A nanobody against a cyanobacterial alpha/beta hydrolase

The surface this nanobody covers, on an alpha/beta hydrolase from Cyanophyceae, consists of a hydrophobic helix face, a strand bearing an arginine, and the adjoining loops.

Target sequence: MHAPFRPISHSWVASHPDPIGVVEFIGGTMYGIVPHLSYAYFLSRLYEAGYSVIAVPAPPGFQHSAIAQGLLQERTIIRALLQYSPEFPHIWVGHSLGCKYISIVSRLEFAWEPG

Starting nanobody: EVQLVESGGGQVETGGSLRLSCQASGSSFSRYNLAWFRQRPGKEREFVATISSDGSSTTYGSSVKGRFTISRDNAKSTVYLQMNSLKPEDTAVYYCYAVRYQIDSWGQGTQVTVSS

Residues are numbered sequentially along each chain, not by an antibody scheme. All structures and binding effects here are computed predictions, not laboratory measurements.

At the start, the binder's Phe47 rests on Ile77 of the target helix, Thr50 and Thr59 on Ala80, and Phe37 on Leu81, whose backbone hydrogen bonds with Asn33 of CDR1. In CDR3, Tyr101 lies against target Tyr84 and bonds through its backbone to Ser15. Binder Gln102 touches Ser15 and makes a backbone hydrogen bond to target Arg6, with which binder Asp104 forms a salt bridge.

The first round makes Q102R and D104Q in the binder, and predicted binding goes down sharply. The model can no longer place the nanobody reliably. Removing the acid that pairs with target Arg6 while adding a positive charge nearby plausibly turns attraction into repulsion.

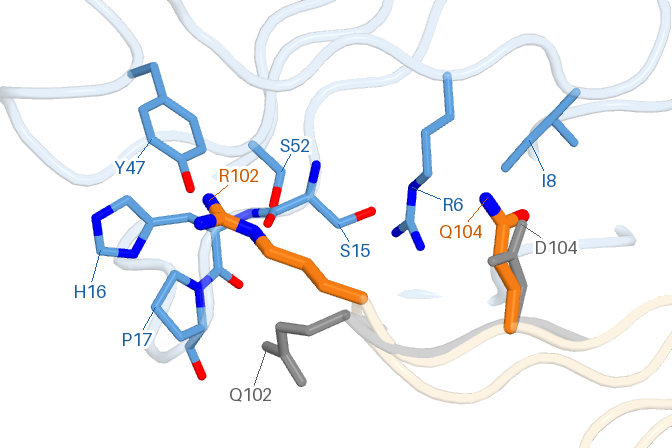
Q102R and D104Q overlaid on the parent's pose near target Arg6 and Ser15, with old side chains gray, new ones orange and target residues blue. In every panel, a dashed line is a polar contact in that particular model; some don't hold up in repeat predictions, and the text doesn't count them.

N33R with S52R and V99I is a large predicted loss for binding, and no dependable complex emerges. Ser52 and Val99 only graze the target around Leu81 to Gln83, but Asn33 bonds to the helix backbone, where a long arginine may not fit.

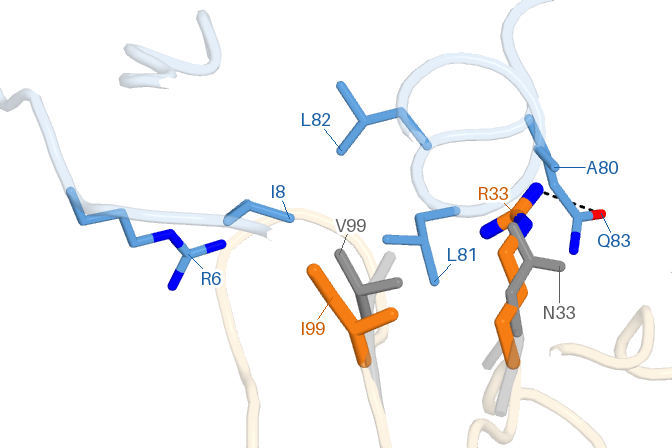
N33R and V99I beside target Leu81, Leu82 and Gln83.

What N33A and T50H do to modelled binding is weaken it greatly, leaving the pose uncertain. Alanine cannot make the side-chain bond to target Leu81, and histidine may be too bulky for threonine's place on Ala80.

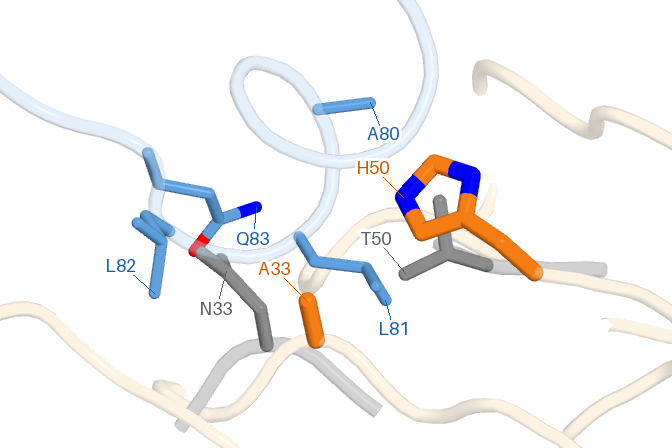
N33A and T50H beside target Ala80 and Leu81.

Next to the parent, the S52G, Y101H, D104G variant is predicted to bind far worse. It has no trustworthy pose, but glycine cannot keep the salt bridge to target Arg6, and histidine offers Tyr84 a smaller, more polar ring.

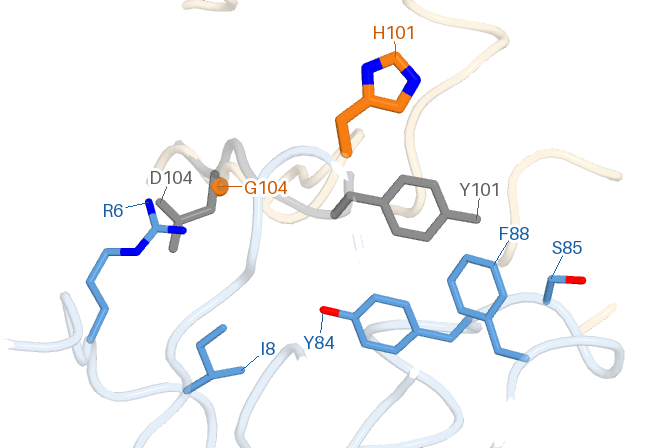
Y101H and D104G overlaid on the parent's pose near target Arg6 and Tyr84.

By the model's reckoning, the Y101K, D104S variant is a weaker binder than the parent. Its placement is unresolved, though it gives up both the ring against target Tyr84 and the charge facing Arg6, and either could matter.

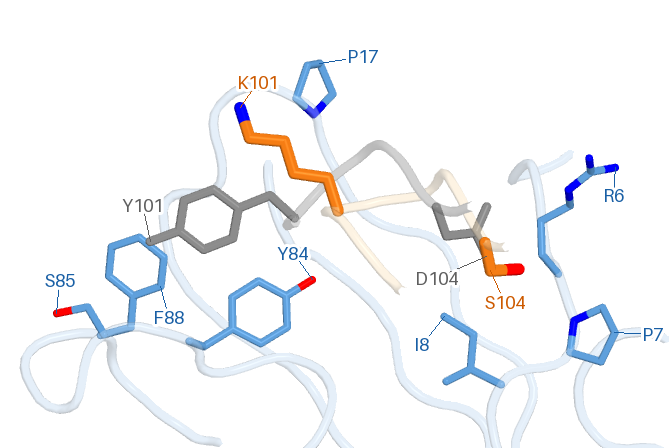
Y101K and D104S with target Arg6 and Tyr84.

For Y97M, Y101E and D104Y, the model reports severely impaired binding, with no settled pose. Tyr97 only brushes target Ile8, so the likelier costs are the lost ring at 101 and acid at 104. A new acid at 101 does not rescue this combination.

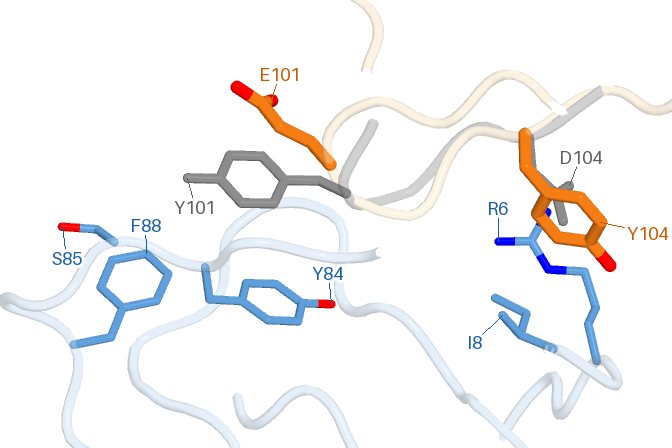
D104Y and Y101E overlaid on the parent's pose near target Arg6 and Tyr84.

With S52A and D104E, expected binding falls steeply and the nanobody has no clear position. Glutamate keeps the charge but adds a methylene, so pairing with target Arg6 may depend on reach. The lost serine hydroxyl near target Gln83 could also contribute.

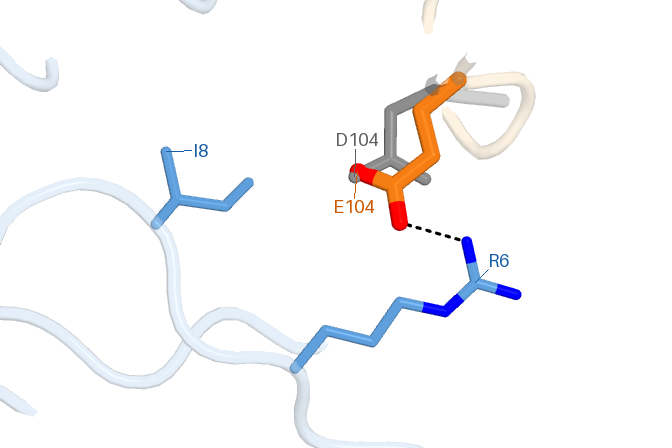
D104E beside target Arg6 and Ile8.

T50I, S52A and Y97D together are a heavy loss for computed binding. Without a reliable complex the cause is conjecture: isoleucine may crowd target Ala80, and aspartate brings a charge close to hydrophobic Ile8.

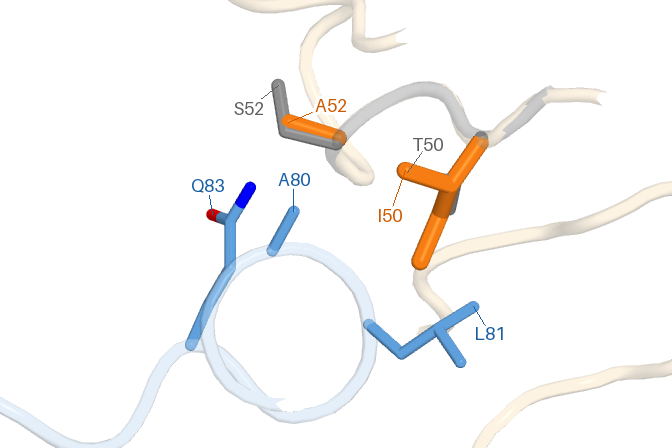
T50I and S52A overlaid on the parent's pose near target Ala80 and Gln83.

V99M and Y101L weaken predicted binding greatly, and the model cannot settle on an arrangement. Methionine lengthens a side chain close to target Leu81 and Leu82, while leucine removes the aromatic face that meets Tyr84. Hydrophobicity alone is apparently not enough.

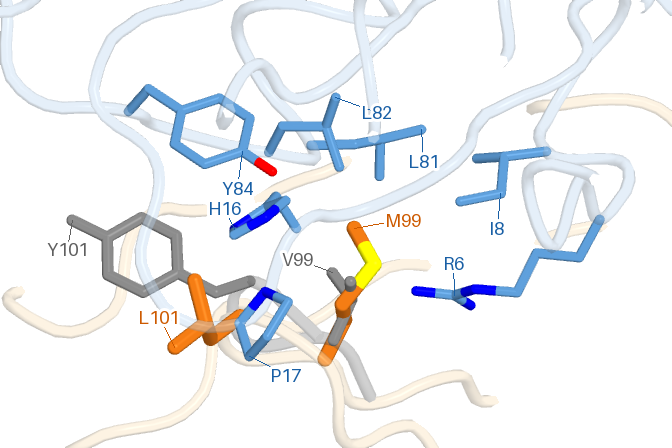
Y101L and V99M with target Leu81, Leu82 and Tyr84.

Next to the parent, the N33T, S52K variant is expected to bind about equally well. Thr33 keeps the bond to the backbone of target Leu81, packs against Leu81 and Gln83, and hydrogen bonds to Gln83. Binder Lys52 also leans on Gln83, and Ser53 gains hydrogen bonds to it. Tyr101 leaves target Tyr84, however, perhaps offsetting these gains. The starting design remains the parent.

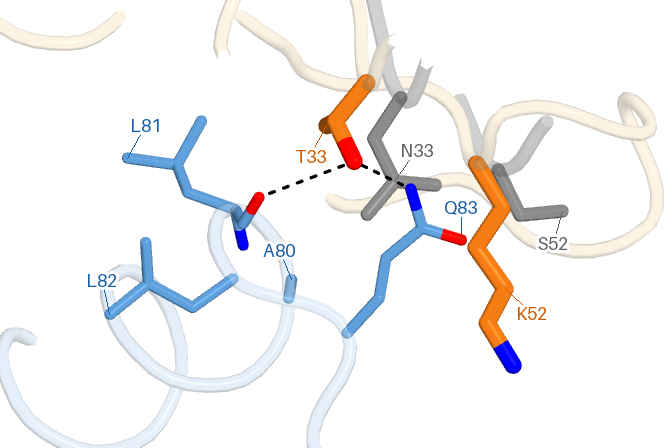
N33T and S52K beside target Leu81 and Gln83.

The model rates the T50I, D104S variant a much weaker binder than the parent and finds no convincing pose. Both sides of the interface change, with more bulk against target Ala80 and no charge to meet Arg6.

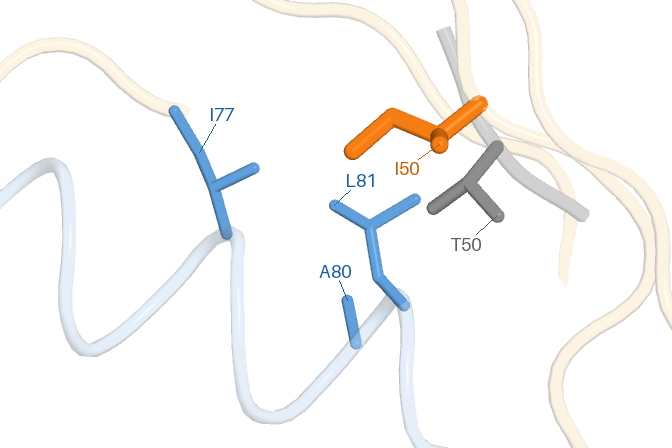
T50I beside target Ile77, Ala80 and Leu81.

The prediction for S57N, T59S and I103R is badly impaired binding, with the placement in doubt. Serine at 59 lacks a methyl group that may help cover target Ala80, and arginine at 103 puts like charge near Arg6. Ser57 has only a glancing contact with target Gln83 to lose.

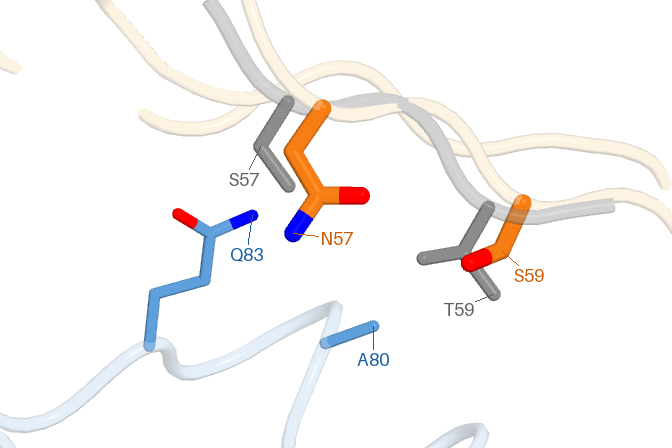
T59S and S57N with target Ala80 and Gln83.

With N33T and Q102N, predicted binding goes up. Thr33 packs against target Leu81 in place of asparagine's hydrogen bond, and its methyl group plausibly suits that hydrophobic neighbour. The shorter Asn102 keeps the backbone bond to target Arg6 but lets go of Ser15, while binder Tyr101 shifts from Ser15 and Tyr84 onto Pro17. Neither mutation can be credited alone, and both pass into the new parent.

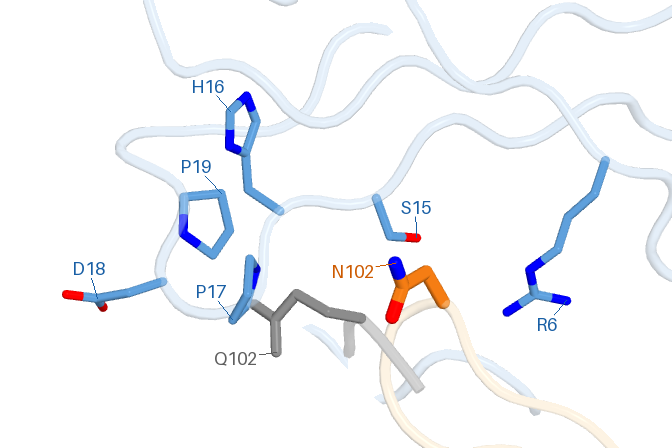
Q102N near target Arg6, Ser15 and Pro17.

T33I with T50H and V99S is a major loss for modelled binding and yields no credible complex. All three positions border target Leu81. Enlarging both threonines may crowd the helix, and serine removes hydrophobic surface beside it.

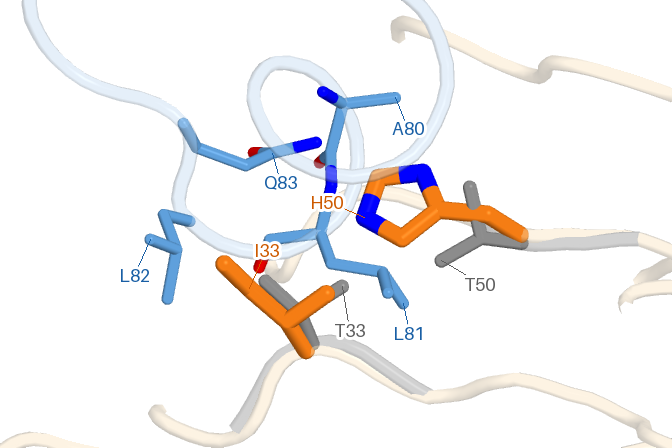
T33I and T50H overlaid on the parent's pose near target Ala80 and Leu81.

What L34M, R100N and Y101N do to predicted binding is strengthen it. Arg100 has no steady target contact, whereas Asn100 bonds through its backbone to target Arg6, perhaps approaching more easily without the positive charge. Asn101 retains the backbone bond to Arg6 that Tyr101 makes in the parent, and trades target Pro17 for Ser15. Elsewhere, binder Thr33 gains a bond to the Leu81 backbone and Ser53 bonds to Gln83. Residue 34 makes no lasting contact in either form, so any effect is presumably indirect. This variant becomes the parent.

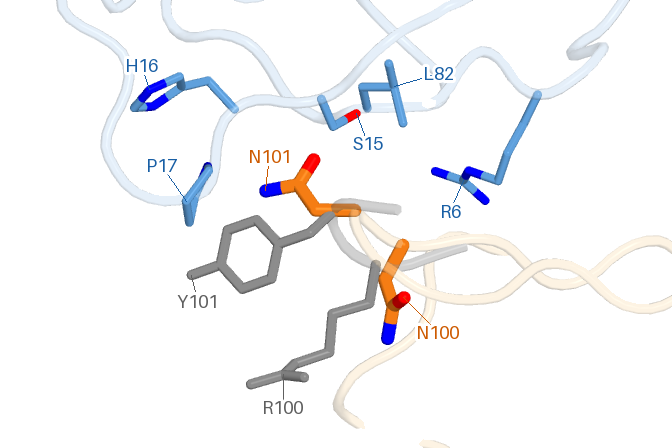
Y101N and R100N near target Arg6, Ser15 and Pro17.

Compared with that parent, the S52H, I103T variant binds better in the model. Histidine lies against target Gln83, as serine by now does, but offers a broader surface. Ile103 scarcely reaches target Arg6, while Thr103 makes a backbone hydrogen bond to it, so the smaller, polar side chain may help by letting the loop settle. Both mutations are carried forward.

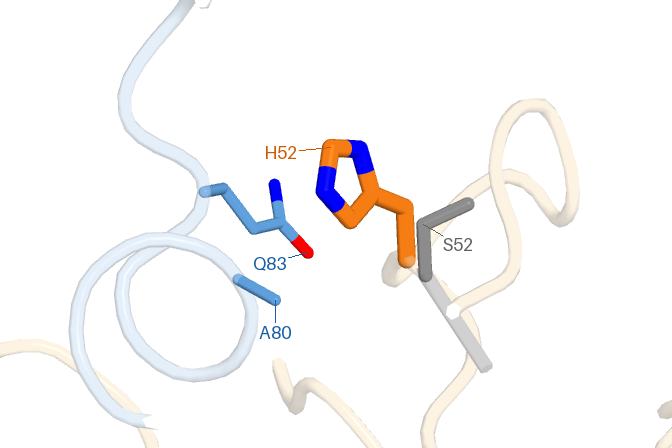
S52H beside target Ala80 and Gln83.

By the model's reckoning, the A35L, N100R variant is a far weaker binder than the parent, and its position is undetermined. Ala35 sits just at the edge of target Leu81, where leucine may lack room, and restoring Arg100 returns positive charge to the loop around target Arg6.

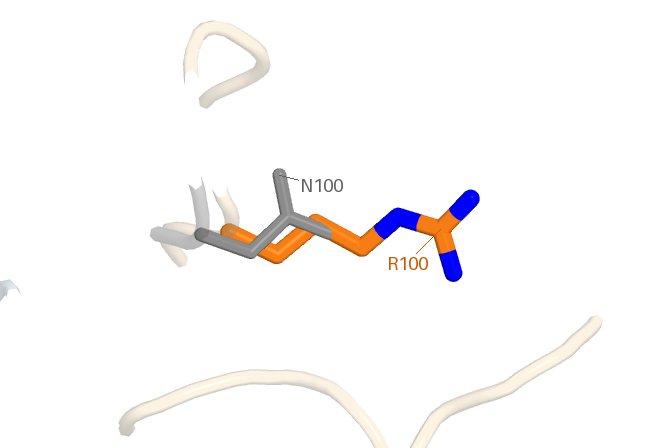
N100R overlaid on the parent's pose, with no target residue close enough to be drawn.

For Y97F and D104H, the model gives impaired binding. Tyr97 packs against target Leu81 in the parent, but Phe97, lacking the hydroxyl, merely skims Ile8. His104 lies against target Arg6 and Ile8 without the salt bridge, and that packing seems a poor substitute for charge pairing.

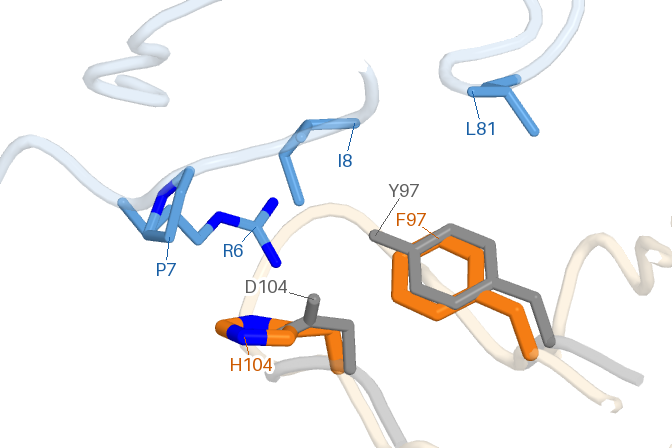
D104H and Y97F with target Arg6, Ile8 and Leu81.

With T33L, Y97L and T103Q, computed binding drops a long way and no reliable pose remains. Leucine at 33 cannot make threonine's hydrogen bonds to target Leu81 and Gln83, and leucine at 97 removes a ring from Leu81. Glutamine at 103 may disturb the backbone's approach to target Arg6.

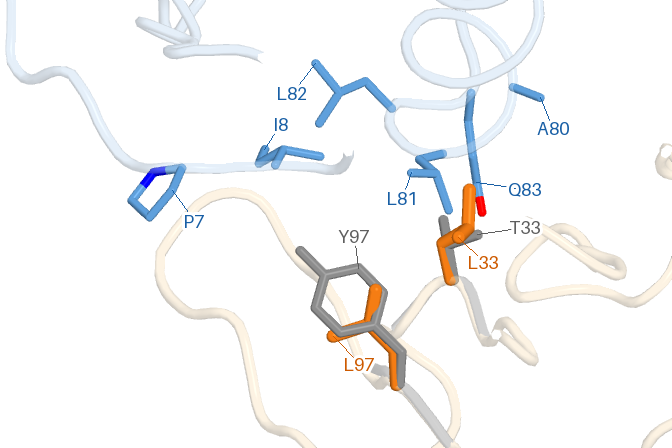
T33L and Y97L overlaid on the parent's pose near target Ile8, Leu81 and Gln83.

The best design overall is the one from the S52H, I103T round, which also carries N33T, L34M, R100N, Y101N and Q102N. Its interface is modelled with confidence, and it is predicted to bind far better than the start.

Final nanobody: EVQLVESGGGQVETGGSLRLSCQASGSSFSRYTMAWFRQRPGKEREFVATIHSDGSSTTYGSSVKGRFTISRDNAKSTVYLQMNSLKPEDTAVYYCYAVNNNTDSWGQGTQVTVSS

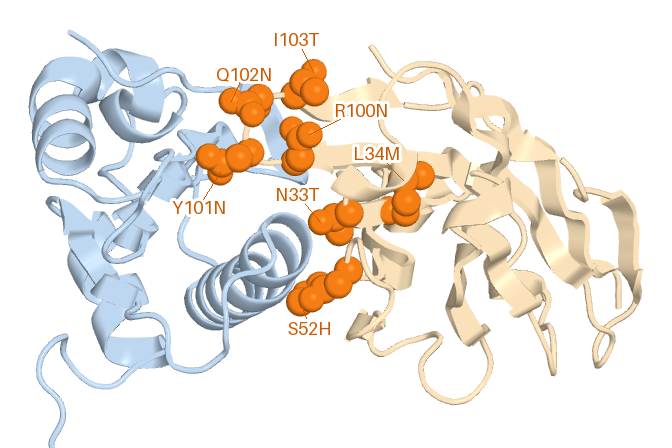
The final complex, with the target pale blue, the binder pale orange and side chains that differ from the start as orange spheres.

The predictions favor a binder that surrounds target Arg6 with polar groups: aspartate at 104 for the salt bridge, and backbone hydrogen bonds from 100, 101 and 103. Compact, neutral, polar side chains suit positions 100 to 103, with Asn101 also reaching the backbone of target His16. An aromatic ring at 101 is dispensable in that setting.

Along the helix, they favor threonines at binder positions 33, 50 and 59 over target Ala80 and Leu81, with the binder's Tyr97 and Val99 on Leu81 and its Phe47 on Ile77. Target Gln83 takes hydrogen bonds from Thr33 and Ser53 and packing from His52. The things to avoid appear to be replacing Asp104, even with glutamate, adding positive charge to CDR3, and putting bulk at 33 or 50. Since every round changes several residues, each of these preferences is an inference from combinations.